Side-chain replacements in a minibinder against a Photorhabdus DUF2594 family protein

Target sequence: MNKIDLISSSDTETLATEVTCLKVLLASILKTMGQAHAGRVVLNLERVIAEMGDEKQARIFENTVQQIKTLYRQ

Starting binder sequence: SLSEEQRKKAREKFLKIVEELRKKRAAEAKAKGLPPPEITEEEFEELIDDYFQNLLKVIVEDGGKFDERVAEFVVEDLFDSIEKKYRPPV

Predicted starting complex, target first:
């Protein structure tokens, strides 16, 4: 009878919480991959960020990557 | 698989990165008045071997290529592990 609703909320506070949950999940995935493979994934993303033309977006992406790296290393 | 010569060269590069970060981390800890972590030489060598074996997997997948940025990420992880396991909380 009950179905899981996978549609994200439009509420800002709920969305921020869901994003935080995804960051924690991504850090957990990186821990499972092993150090060198996790490093390869992070390096590839940082390369993409370095090629971004929009400096404001790039700074947001950079901050997000650093948050995930911090969680990965906890 | 890598030749013995390739593995030795990769290990030499890895150890250089380890030593560079070790010196940087020691200087930072000294500036903050922190003692060194309580790790023996034997424990440190075991960690180095474990982390290098992990890096070797990626080097083999990449046809023997040593990527310094990946190695640096691995070495940062090594020292973070030392901080967590061998430095008692205050």

All structures here are computed rather than measured, as is every verdict on whether a replacement strengthens, weakens or maintains binding.

1. Binder D77, in helix 3, lies against target Q35 and Y72, hydrogen-bonds to Y72 and forms a salt bridge with R73. What does D77F do? The design ranks worse, so the starting sequence remains the baseline. Phenylalanine touches all three target residues, but it can form neither the hydrogen bond nor the salt bridge. Those polar links are probably worth more here than added nonpolar surface.

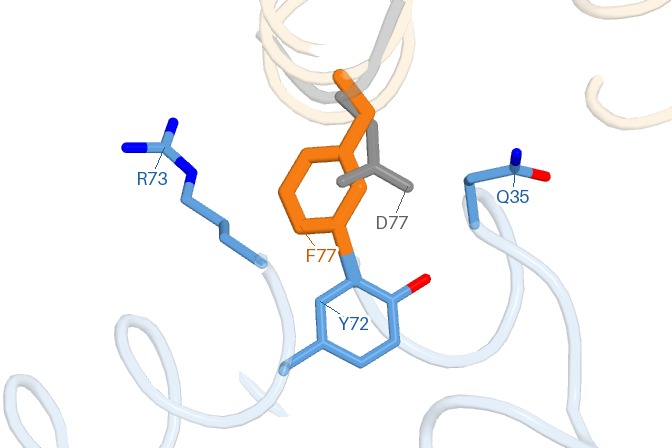
D77F is shown with the old side chain in gray, the new one in orange, and target Q35, Y72 and R73 in blue. These views use one predicted model apiece and draw its polar contacts as dashes; the discussion ignores those that don't recur across predictions.

2. Binder L55 grazes target A36, binder V74 rests on target Q35 and A36, and binder E76 pairs with target R73. How does L55F+V74M+E76S fare? It ranks far worse and is dropped. The binder cannot be placed reliably on the target, so there are no new contacts to read. Crowding near target A36 or the missing negative charge could be responsible, but the three effects cannot be separated.

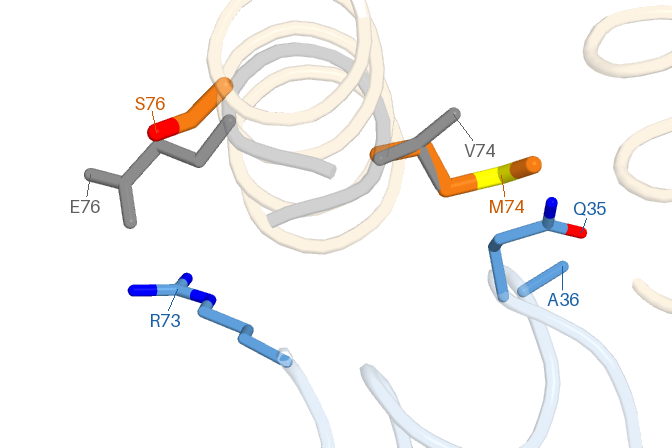
V74M and E76S are shown with target Q35, A36 and R73.

3. Binder F73, in helix 3, sits among target A38, G39, V42, Y72 and R73, with a backbone hydrogen bond to the last. What follows from F73W? The replacement is predicted to be helpful and enters the baseline. Tryptophan gives up the contacts with target R73 but keeps the others, reaches K69 and hydrogen-bonds to the backbone of Q35. Its larger ring system, which carries an NH donor, plausibly fills this largely nonpolar patch more completely.

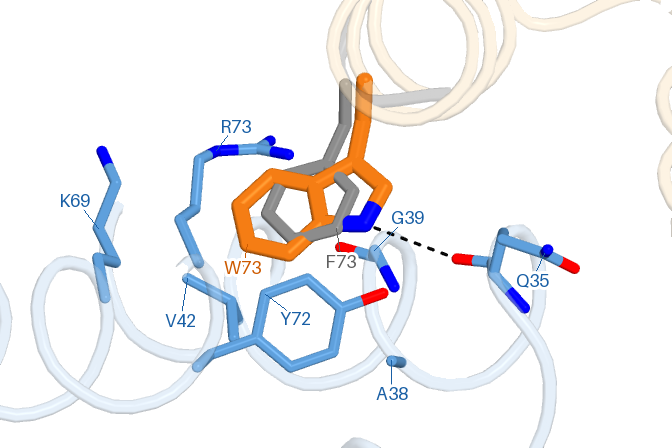
F73W is shown among target Q35, A38, G39, V42, K69, Y72 and R73.

4. Binder Y51, in helix 2, leans on target Q35. How does Y51H compare? It ranks worse, and tyrosine stays. Histidine only brushes target Q35, while binder N54 loses its packing against that residue, W73 its contact with target A38, and K84 its bond to the backbone of target Q74. A new salt bridge between binder D67 and target R47 apparently cannot offset this wider loosening.

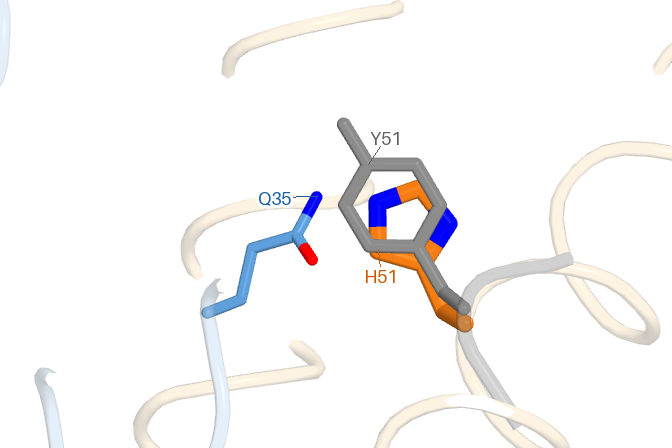
Y51H is shown beside target Q35.

5. Binder N54, in helix 2, hydrogen-bonds to the backbone of target Q35 and A36, and also bonds to and presses against Q35 itself. What is the effect of N54S? The replacement is predicted to be harmless but brings no clear gain, so the baseline keeps asparagine. Serine loses the packing yet preserves the hydrogen bonds, which suggests that they are this position's main contribution.

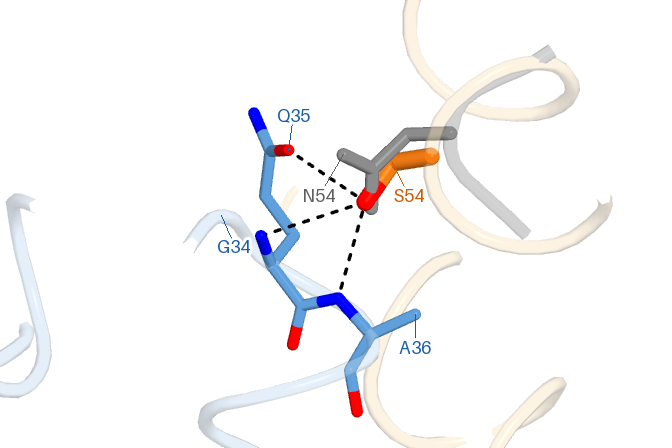
N54S is shown with target G34, Q35 and A36.

6. Binder V58, in helix 2, contacts target A36, H37 and R40. Where does V58M rank? It ranks better and is carried forward. Methionine touches the same residues, while binder E61 loses its packing against target H37 and its salt bridge with target R40. The contacts alone do not explain the gain, though a longer, flexible side chain may follow this surface more closely.

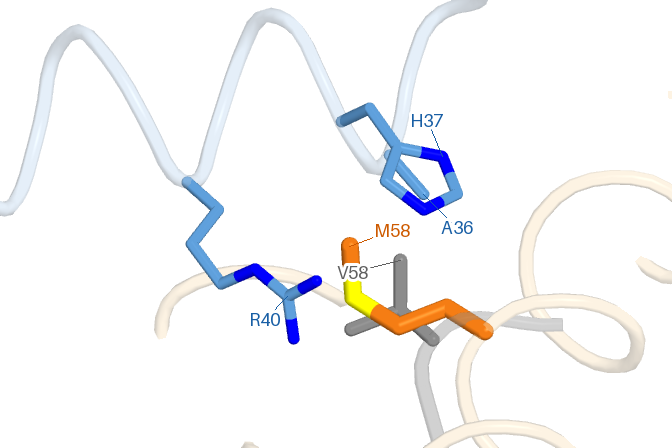
V58M is shown against target A36, H37 and R40.

7. Binder L55, in helix 2, makes only glancing contact with target A36. Does L55Y matter? The design ranks far worse, and leucine is retained. Tyrosine touches target A36 just as lightly, and binder N54 stops packing against target Q35. So small a change hardly accounts for the drop. One possibility is that the bulky ring disturbs how the binder's own helices fit together.

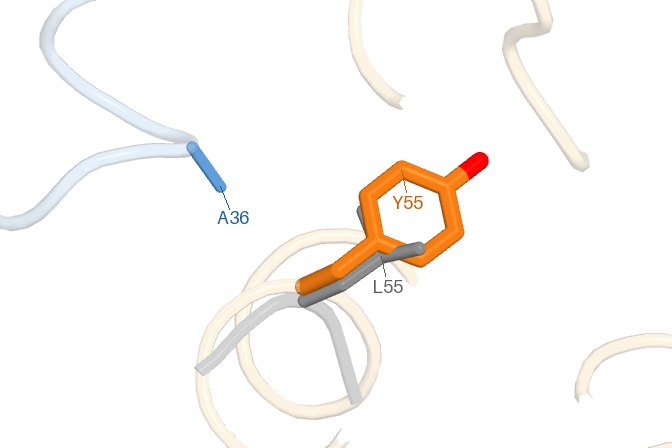
L55Y is shown near target A36.

8. Binder W73 covers target A38, G39, V42, K69 and Y72 and bonds to the backbone of Q35. What happens with W73L? This replacement is predicted to be very harmful and is not kept. No dependable bound arrangement emerges. Since both phenylalanine and tryptophan sit on this patch, it seems to need a broad aromatic face, which leucine lacks despite being hydrophobic.

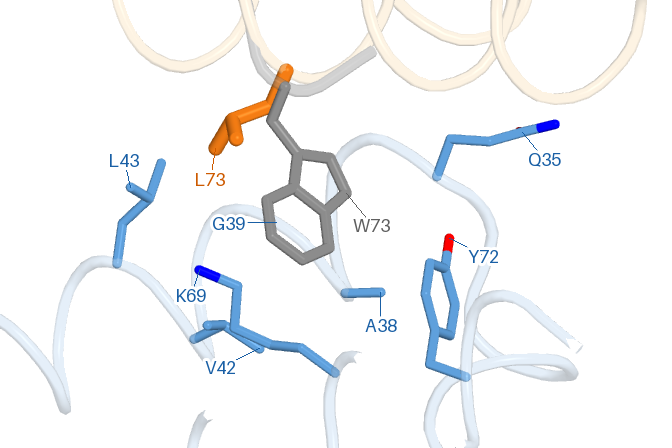
W73L is overlaid on the baseline pose with target Q35, A38, G39, V42, L43, K69 and Y72.

9. Binder D80, in helix 3, forms a salt bridge with target R73. How does D80I turn out? The design ranks better and becomes the baseline. Isoleucine lies against target R73, and binder W73 now touches that arginine too. Arginine offers a hydrocarbon stem as well as a charge, and with binder D77 available to pair with the charge, nonpolar contact may be more useful than another acid.

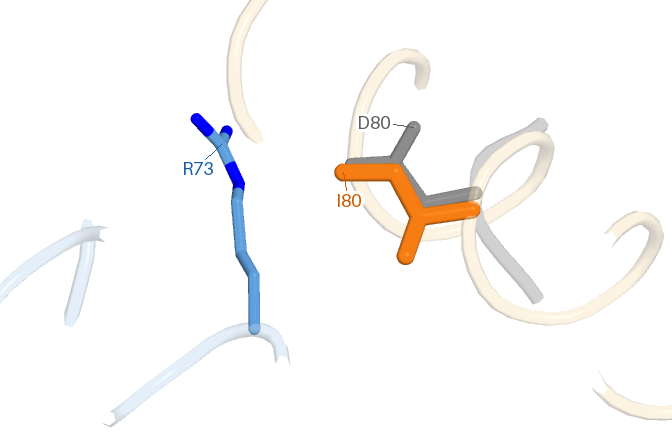
D80I is shown beside target R73.

10. Binder L78, in helix 3, has no lasting contact with the target. What does L78R do to this baseline? It ranks far worse and is set aside. Arginine makes no lasting contact either. Binder Y51 gains a hydrogen bond to target Q35, but binder N54 and D77 lose their packing there, and W73 loses target A38. The effect appears indirect: among its present neighbors, arginine may displace side chains that do meet the target.

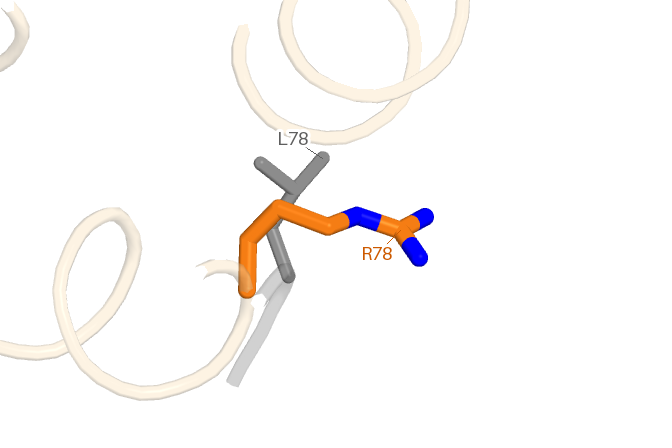
L78R is shown with no target residue near enough to draw.

11. Binder L56, in helix 2, also lacks a consistent target contact. What comes of L56A? The ranking is essentially unchanged, and the baseline keeps leucine. Alanine likewise stays clear of the target, so the larger side chain seems to contribute little to the modelled interface.

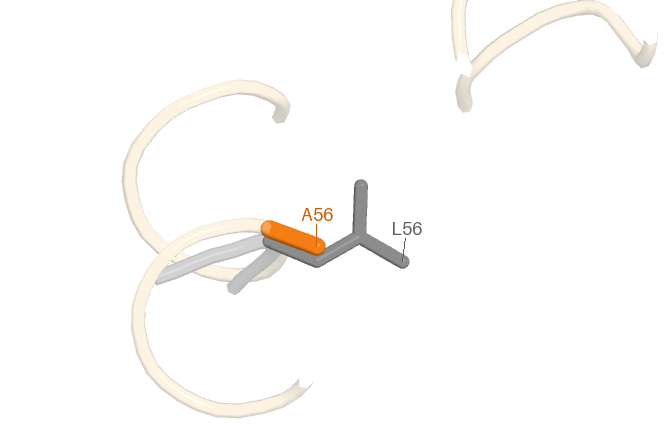
L56A is shown with no target residue in drawing range.

12. Binder Y51 touches target Q35, binder D77 engages target Q35, Y72 and R73, and binder K84 rests on target Q74 while bonding to the backbone of R73 and Q74. How does Y51T+D77Y+K84S fare? The combination is predicted to be harmful and is discarded. T51 and S84 hold no stable contacts, and Y77 touches the aspartate's former partners without its hydrogen bond or salt bridge. Lost polar links are a plausible cause, as with D77F, although no single replacement can be blamed.

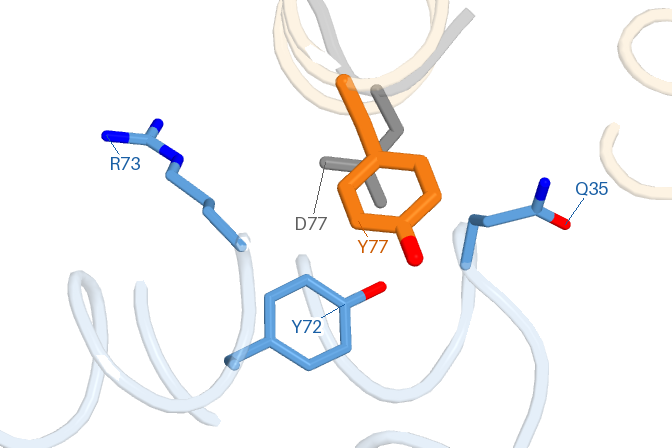
D77Y is shown with target Q35, Y72 and R73.

13. Binder V70, in helix 3, sits against target A36 and R40. Does V70I shift the ranking? The design ranks about level with the baseline, so valine stays. Isoleucine meets the same residues, suggesting that there is room for an extra carbon but little for it to gain.

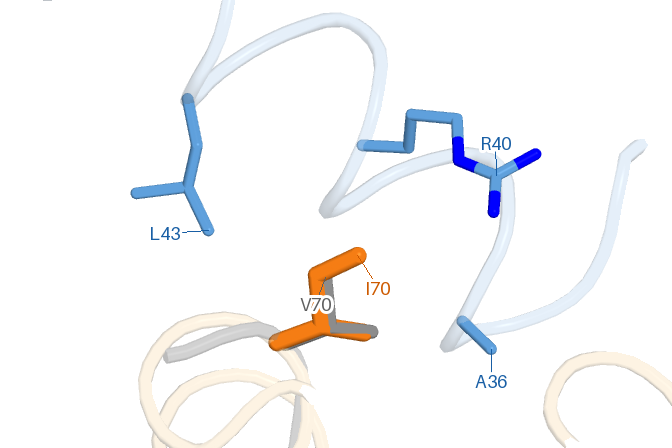
V70I is shown with target A36, R40 and L43.

14. Binder Y51 rests on target Q35, while binder Q53 and L78 have no persistent target contacts. What is the result of Y51S+Q53N+L78R? It ranks better, and all three replacements join the baseline. S51 hydrogen-bonds to target Q35, R78 grazes it, and N53 stays off the target. Binder D77 gains a hydrogen bond to target Q35, while N54 loses its bond to that side chain and W73 its bond to that backbone. Binder N54 also picks up target G34, and W73 trades target A38 for L43. Because L78R alone ranks far worse, its effect evidently depends on its companions. Perhaps the small serine leaves room for arginine, but the credit belongs to the set.

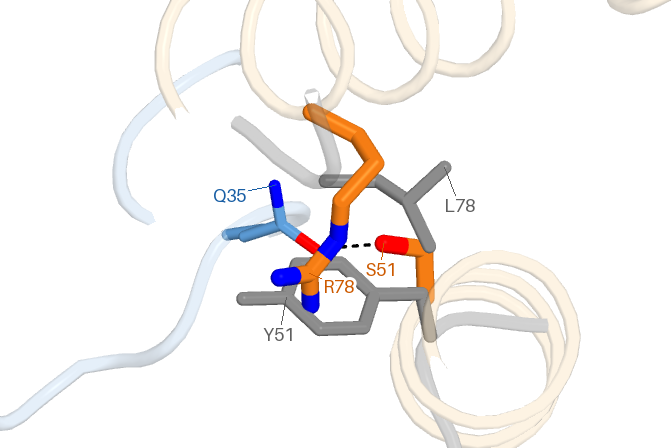
Y51S and L78R are shown around target Q35.

15. Binder M58 lies across target A36, H37 and R40. What does the reversal M58V do in this setting? The design ranks worse, so methionine remains. Valine reaches the same residues, and binder E61 regains its packing against target H37. Methionine is thus preferred in two backgrounds, probably for a closeness of fit that the identity of its partners does not reveal.

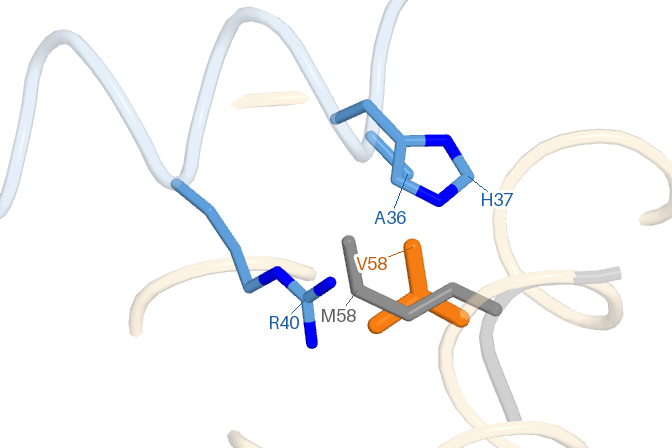
M58V is shown against target A36, H37 and R40.

16. Binder S51 hydrogen-bonds to target Q35. How does S51H compare? It is predicted to be very harmful, and serine is kept. Histidine still bonds to target Q35, and binder W73 recovers its links to target K69 and the Q35 backbone. However, binder N54 loses target G34 and its hydrogen bonds to the backbone of Q35 and A36. Histidine here seems to unsettle N54, as it does more mildly in design 4.

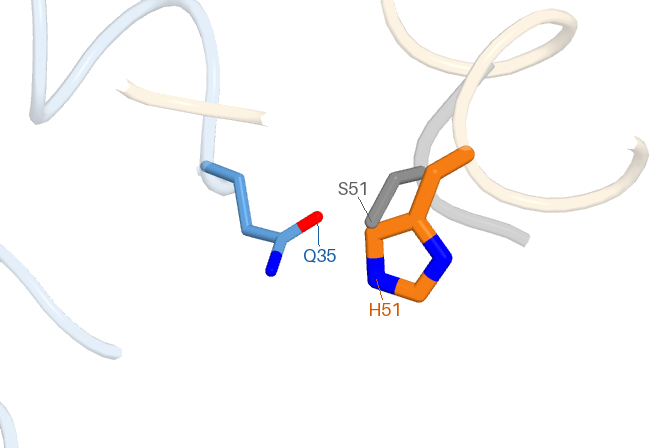
S51H is shown beside target Q35.

17. Binder V74, in helix 3, nestles against target Q35 and A36. What happens with V74Y? The design ranks far worse and is rejected. The prediction settles on no trustworthy placement of the binder. Tyrosine is probably too large for this close approach, a reading consistent with design 2, which includes V74M.

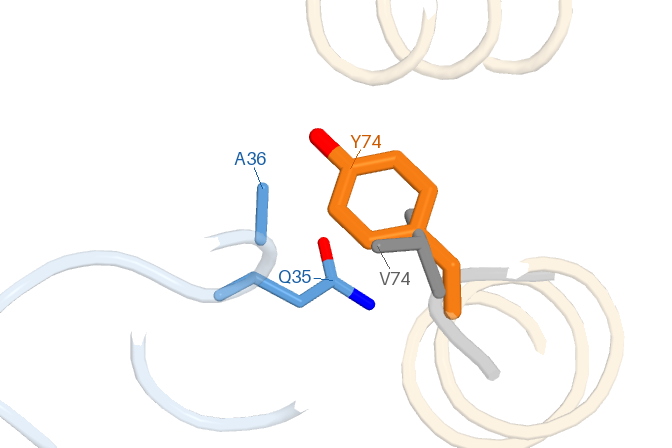
V74Y is shown with target Q35 and A36.

18. Binder R78 just brushes target Q35. Where does R78K rank? It ranks about the same, and the baseline keeps arginine. Lysine makes a similarly faint contact, while binder N54 loses its contact with target G34 at no evident cost. Either long, positive side chain appears acceptable in this background.

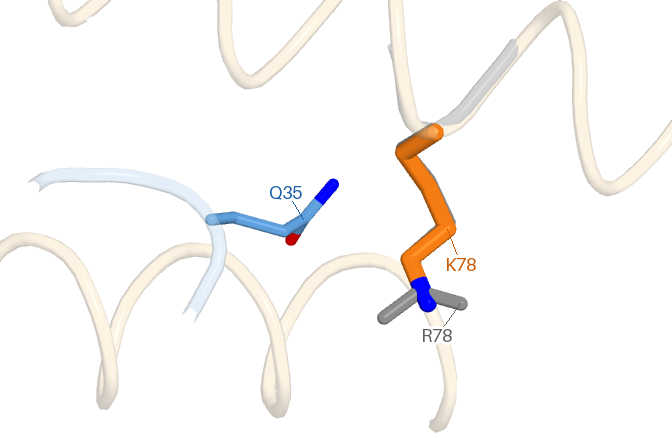
R78K is shown near target Q35.

The best design overall is design 14, which carries Y51S+Q53N+V58M+F73W+L78R+D80I. It ranks far better than the start, and its interface is predicted with confidence.

Final binder sequence: SLSEEQRKKAREKFLKIVEELRKKRAAEAKAKGLPPPEITEEEFEELIDDSFNNLLKMIVEDGGKFDERVAEWVVEDRFISIEKKYRPPV

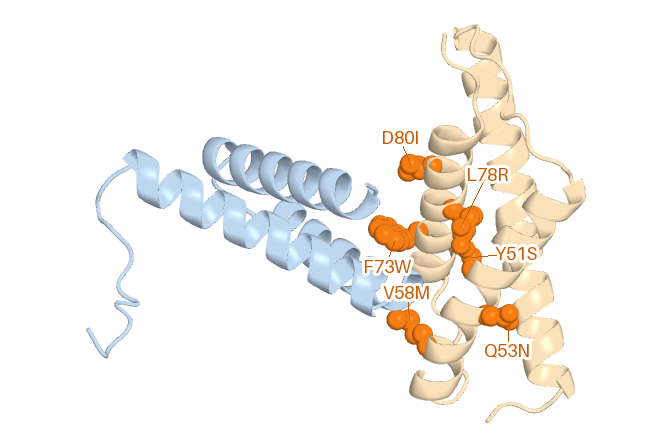
The final complex is shown with the target in pale blue, the binder in pale orange and the side chains that differ from the start as orange spheres.

The predictions favor a binder whose helices 2 and 3 cover the target from G34 to L43, along with Y72 and R73. For packing, they favor a large aromatic at binder position 73, preferably tryptophan, over target G39, V42, L43 and Y72. They also favor methionine at 58 across target A36, H37 and R40, and isoleucine at 80 against target R73. Compact side chains suit the approach to target A36: valine at 74, and valine or isoleucine at 70.

Among polar contacts, they favor asparagine or serine at binder position 54 to hold the backbone of target Q35 and A36, and aspartate at 77 to link target Q35, Y72 and R73. Serine at 51 is favored as part of a set with N53 and R78, in which lysine can stand in for arginine. Binder E61, D62 and K84 add modelled polar links to target H37, R40 and the R73 backbone, respectively, though none is tested alone.

The predictions disfavor leucine at binder position 73, histidine at 51, aromatics at 77, tyrosine at 55 or 74, and L78R without its companions. Positions 55 and 78 scarcely reach the target, yet replacements there can sharply lower predicted binding, so they are best judged together with their neighbors in the binder.